The target was the ribosomal processing cysteine protease Prp from an unclassified member of the Bacillota, possibly a single domain of it. Its binding site comprised a strand and loop near the N-terminus, one face of a helix, and the C-terminal strand and tail.

Target sequence: MILVDVTFNSDEEIKKIEISGHANMADEGKDLVCAGCSTCFIGALNAIQDIDNFKVKVDKGLGFVEAKKNISNHDKIVLEVLLVQLKSIEYSYSQYLKINYIKEGTK

The starting binder was a 117-residue nanobody: EVQLVESGGGLVQTGGSLRLSCTASGSISSFDYMGWYRQVPGTQYELVAGIESDGSTKYEDSVKGRFTISRDNAKNTLYLQMNSLKPEDTGMYYCAGVNVLRPRLSWGQGTQVTVSS

The two are predicted to dock like this:
Amino acid sequence: MILVDVTFNSDEEIKKIEISGHANMADEGKDLVCAGCSTCFIGALNAIQDIDNFKVKVDKGLGFVEAKKNISNHDKIVLEVLLVQLKSIEYSYSQYLKINYIKEGTK
Amino acid sequence: EVQLVESGGGLVQTGGSLRLSCTASGSISSFDYMGWYRQVPGTQYELVAGIESDGSTKYEDSVKGRFTISRDNAKNTLYLQMNSLKPEDTGMYYCAGVNVLRPRLSWGQGTQVTVSS
Repeated sequence: MILVDVTFNSDEEIKKIEISGHANMADEGKDLVCAGCSTCFIGALNAIQDIDNFKVKVDKGLGFVEAKKNISNHDKIVLEVLLVQLKSIEYSYSQYLKINYIKEGTK
Repeated sequence: EVQLVESGGGLVQTGGSLRLSCTASGSISSFDYMGWYRQVPGTQYELVAGIESDGSTKYEDSVKGRFTISRDNAKNTLYLQMNSLKPEDTGMYYCAGVNVLRPRLSWGQGTQVTVSS
């Protein structure tokens, strides 16, 4: 299963999106979900204008993007679009992808 | 902008019950996720319970079987039924929600729950 953790900061805005999960077993729908998630994630990273304001990890087309400080409105919208696209995948493939919503500072 | 307002907190004895309510200035049906968080001031927040738009729920392990999250879109209200309360449940309880079309994690001002021995 692909897990998406979306962390929101104290201003109620997206601070971090992390996409994780590994196919240790052959699931028929999982390759499509991994390809979709990877495309959305890499596309979002390429759309970010001010990448120096982010911490980024990429491993095999997945990983995380995290705002280090205040980011531009453009880059906020890039993160919002990424979440909307991941939610669209979850709607069609809910057995393969789950989105968790996290308040910053939650255990 | 949707505002969330919690109510129903108070002082209750161990073993007692409280029902928390969260109302919205807009429609709660626009939220894809709603949840309850709690905090003793000066500590980290703890997710208590969450509910998705499809009705699926999740609970923090220490409240499973005692707390029930529910939402009533017709009454525009999110609920947390808290039974068998313990002193460890004392804290400020916050309602939260996410609308993925305009992604923000909205939350309210909180309602105090105090469980006495």

All structures and binding changes described here were computed rather than measured. Numbering is sequential along each chain and follows no antibody scheme.

The first mutant of the starting design combined D32G in CDR1 with L105N in CDR3. Asp32 had rested against target Lys87, while Leu105 lay against target Phe8 and Lys103 and shared a backbone hydrogen bond with Glu12. The model returned greatly impaired binding and no reliable placement. Putting a polar amide beside Phe8 may have been costly, although D32G could also have contributed.

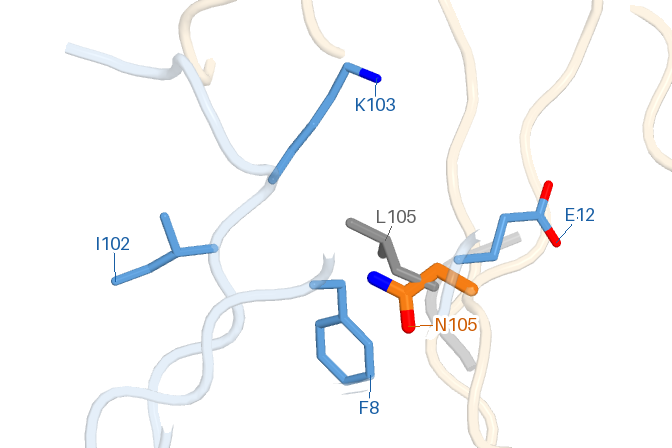
L105N laid onto the earlier pose, with the old side chain gray, the new one orange, and target Phe8, Glu12, Ile102 and Lys103 blue. These views use one predicted model apiece and draw its polar contacts as dashes; the description keeps to bonds found in a majority of the models.

D32E and L105D altered the same contacts, with target Lys87 and the Phe8 patch respectively. The computed verdict was a much poorer binder, whose position was uncertain. Since D32E preserved the charge, the likelier cause was a carboxylate placed near the target's nonpolar Phe8 and acidic Glu12.

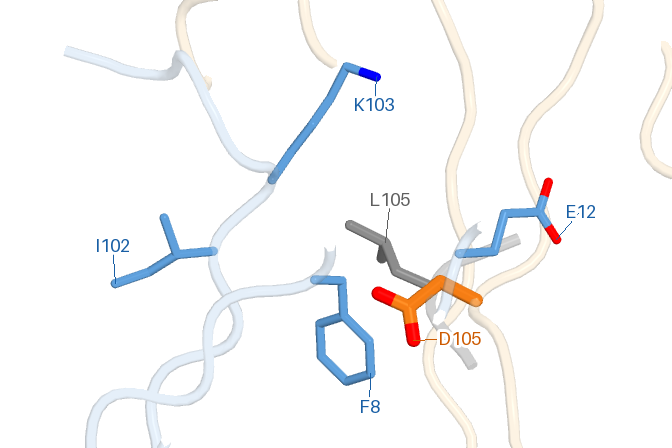
L105D laid onto the earlier pose, beside target Phe8, Glu12, Ile102 and Lys103.

S106R replaced a CDR3 serine that only grazed target Glu12. Predicted binding remained about the same. Arg106 formed a salt bridge with Glu12, and binder Pro103 gained contact with target Ile14, but these additions brought no clear benefit and the edit was not kept.

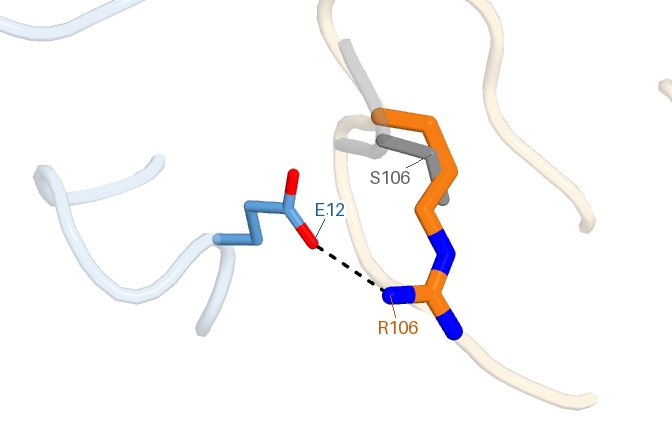
S106R beside target Glu12.

Y33A and R104H changed a CDR1 ring lying against target Tyr101 and a CDR3 arginine that touched target Glu12 and formed a salt bridge with Glu13. The predicted change in binding was a large decrease, with no dependable bound structure. Loss of aromatic packing, loss of positive charge, or both could account for it.

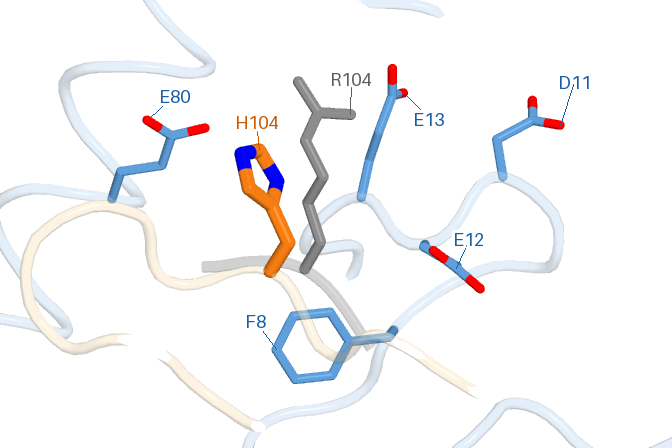
R104H among target Phe8, Asp11, Glu12, Glu13 and Glu80.

D32E was next paired with E52S in CDR2. Asp32 had contacted target Lys87, and Glu52 had brushed target Lys87, Ile99 and Tyr101. Modelling indicated impaired binding and left the new contacts unresolved. Lengthening one acidic side chain and removing another may have disturbed the charge balance around Lys87.

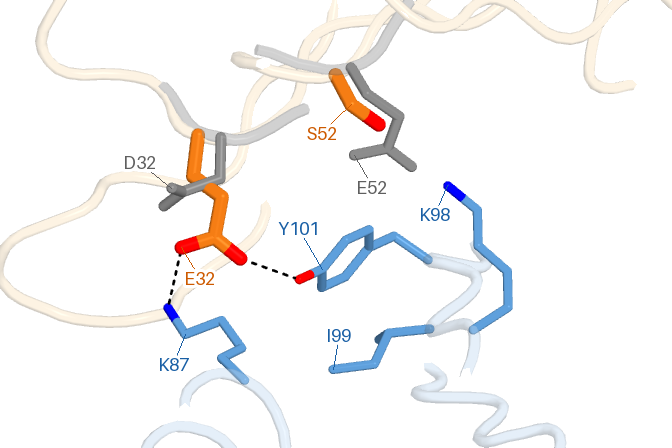
D32E and E52S near target Lys87, Lys98, Ile99 and Tyr101.

P103Y replaced a CDR3 proline seated against Glu80 and Leu83 of the target helix. The mutant was predicted to be a poorer binder and could not be placed with confidence. Tyrosine was perhaps too bulky for the space between loop and helix.

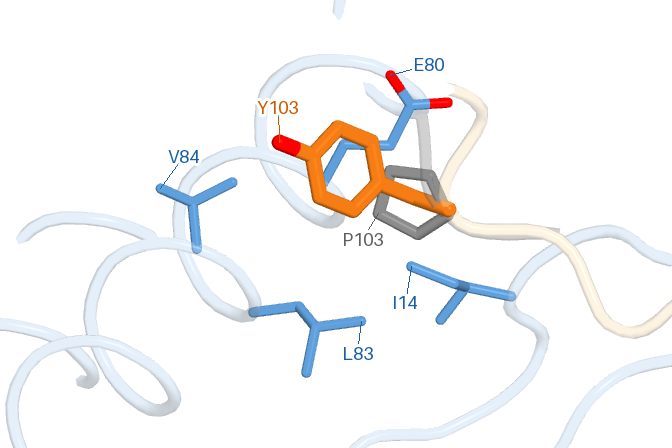
P103Y near target Ile14, Glu80, Leu83 and Val84.

Y33L and K58I replaced the ring contacting target Tyr101 and a CDR2 lysine hydrogen-bonded to target Asn100. Binding was expected to deteriorate sharply, and no convincing complex emerged. Leucine may have been a poor substitute for a flat aromatic surface, but its effect was not separated from that of K58I.

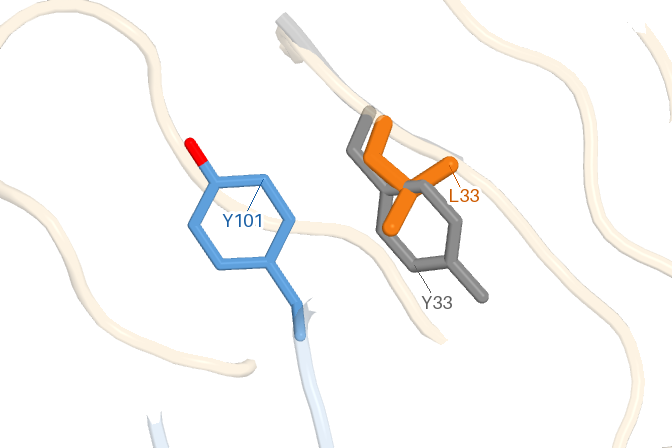
Y33L beside target Tyr101.

Y33W and K58N, also made on the starting design, changed the same partners of target Tyr101 and Asn100. The computed change in binding was an increase, and this mutant became the running best. Trp33 kept the Tyr101 contact, whereas Asn58 had no lasting partner. Elsewhere, binder Tyr37 gained a hydrogen bond to the backbone of target Lys103, and binder Pro103 met target Ile14. The broader indole ring plausibly suited Tyr101, though neither edit was tested alone.

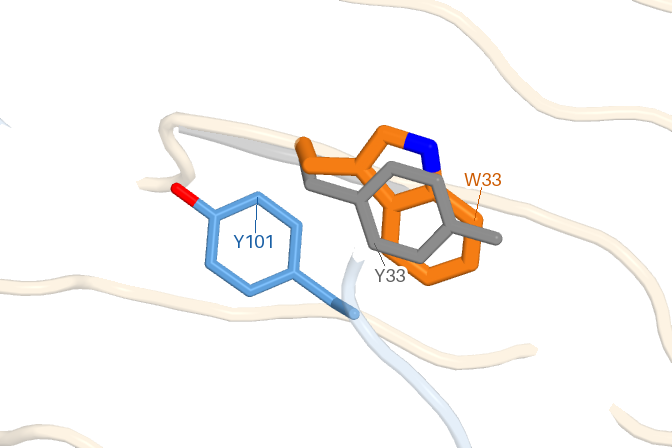
Y33W beside target Tyr101.

On this background, L105R replaced the leucine lying against target Phe8 and Lys103. The model reported severely impaired binding, without a trustworthy arrangement of the chains. This single edit showed that the position mattered in itself, probably because a long, charged side chain fitted poorly against an aromatic ring and a lysine.

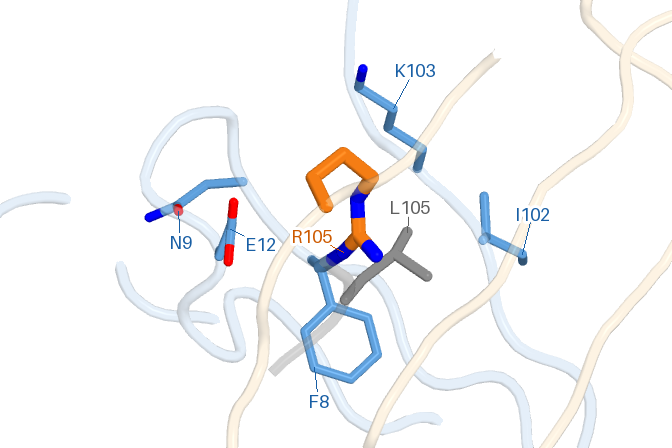
L105R among target Phe8, Asn9, Glu12, Ile102 and Lys103.

L105P changed the same leucine, whose backbone also paired with that of target Glu12. The prediction was a far weaker binder with no settled orientation. Proline lacks both leucine's reach and a backbone amide hydrogen, so packing and hydrogen bonding may have suffered together.

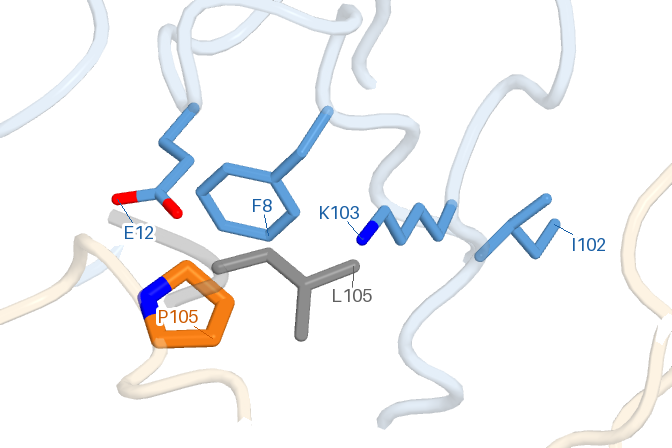
L105P among target Phe8, Glu12, Ile102 and Lys103.

V98I and L105Y enlarged two CDR3 residues that shared target Phe8, with Val98 also touching target Tyr101. Modelled binding deteriorated greatly, and the interface could not be defined. Both replacements offered ample nonpolar surface, which suggested that size and shape also mattered on this patch.

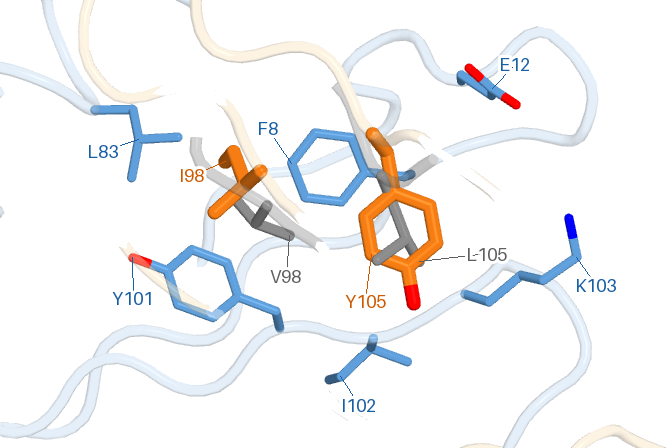
V98I and L105Y near target Phe8, Glu12, Leu83, Tyr101 and Lys103.

S106K replaced the serine at the edge of target Glu12. Predicted binding increased, and the edit joined Y33W and K58N in the running best. Lys106 lay against Glu12 and formed a salt bridge with it, while binder Arg104 settled onto target Glu13 and lost a hydrogen bond to the backbone of target Asp11. Charge alone did not explain the gain, since arginine had also made the bridge. Lysine may have fitted more closely, or the changed background may have mattered.

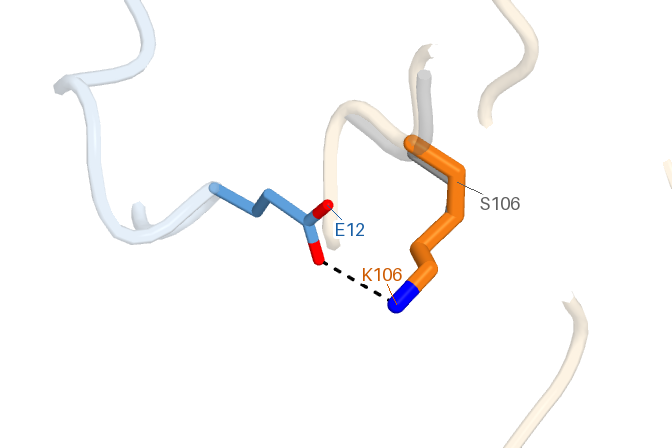
S106K beside target Glu12.

R102N and P103A altered adjacent CDR3 residues. Arg102, initially salt-bridged to target Glu80, no longer had a stable partner, and Pro103 touched target Ile14 and Glu80. The model gave improved binding, and both edits were carried forward. Asn102 likewise made no persistent contact and Ala103 kept the proline's partners, so the contacts left the gain unexplained.

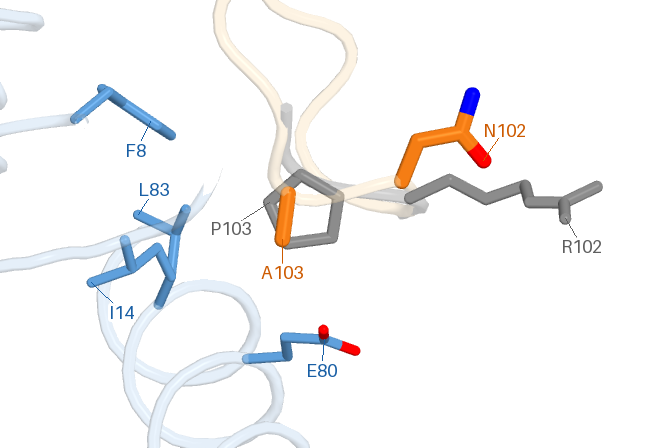
R102N and P103A near target Phe8, Ile14, Glu80 and Leu83.

V98D and L105P replaced the valine on target Phe8 and Tyr101 and the leucine on target Phe8 and Lys103. The computed verdict was a greatly impaired binder, in a shifted pose. Asp98 formed a salt bridge with target Lys87 and a hydrogen bond with Tyr101, while Pro105 touched Phe8 and Tyr101 but lacked the backbone bond to target Glu12. Binder Gln44 and Tyr45 gained contacts along the target's C-terminal segment, but binder Trp33 left Tyr101 and binder Tyr37 lost its bond to Lys103. The new interactions apparently could not compensate for the disrupted packing.

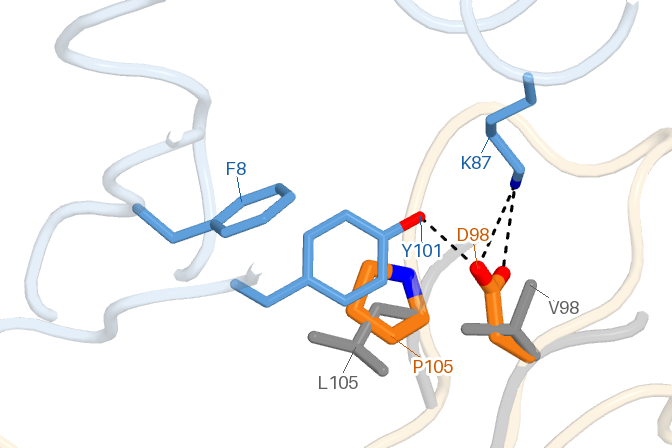
V98D and L105P near target Phe8, Lys87 and Tyr101, with the old binder laid onto the new pose.

W33I and V98Y changed two neighbours of target Tyr101, the valine also contacting target Phe8. Binding was predicted to worsen greatly, and no credible placement was found. Removing the ring at binder position 33, crowding position 98, or both may have been responsible.

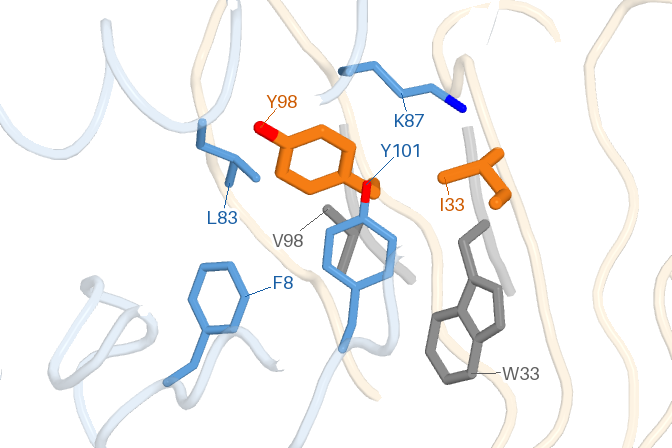
W33I and V98Y near target Phe8, Leu83, Lys87 and Tyr101.

R104S shortened the arginine that lay across target Glu12 and Glu13 and paired with the latter's charge. The modelled change in binding was a decrease. Ser104 only skimmed target Phe8 and Glu12, and binder Lys106 lost its packing against Glu12. A like-charge approach between binder Glu1 and target Glu12 also disappeared, but the lost salt bridge and packing probably outweighed that relief.

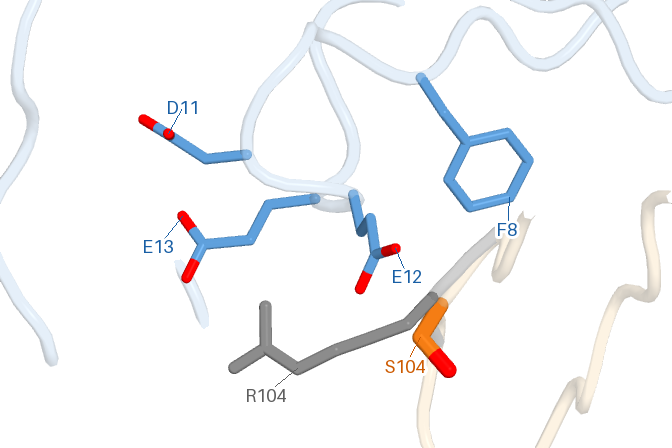
R104S among target Phe8, Asp11, Glu12 and Glu13.

The best design overall carried Y33W, K58N, R102N, P103A and S106K. It was predicted to bind far better than the start, with moderate confidence in its interface.

Final sequence: EVQLVESGGGLVQTGGSLRLSCTASGSISSFDWMGWYRQVPGTQYELVAGIESDGSTNYEDSVKGRFTISRDNAKNTLYLQMNSLKPEDTGMYYCAGVNVLNARLKWGQGTQVTVSS

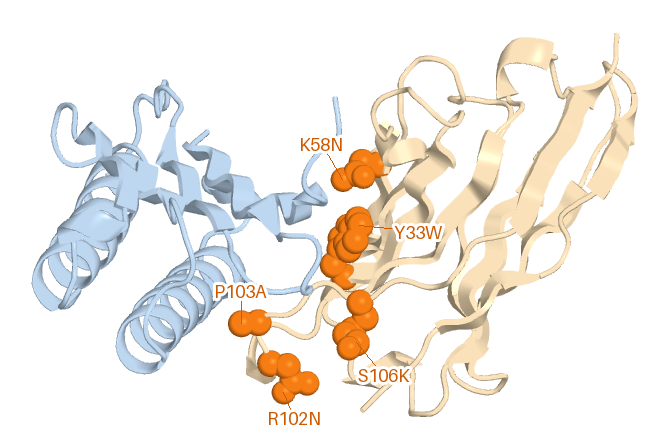
The final complex, with the target pale blue, the binder pale orange, and side chains that differ from the start as orange spheres.

Overall, the predictions favored a closely fitted nonpolar centre over target Phe8 and Tyr101, supplied by binder Val98, Leu105 and an aromatic residue at position 33, tryptophan in the best design. Beside it, they favored positive side chains, binder Arg104 and Lys106, against target Glu13 and Glu12, and a small residue at binder position 103 facing the helix. Framework Tyr37 and Tyr45, never edited, hydrogen-bonded to the backbone of the target's C-terminal segment. Single edits argued against arginine or proline at binder position 105, a bulky ring at 103 and shortening Arg104. Paired edits argued, less directly, against polar or aromatic replacements for Leu105, charge or added bulk at 98, and removing the ring at 33.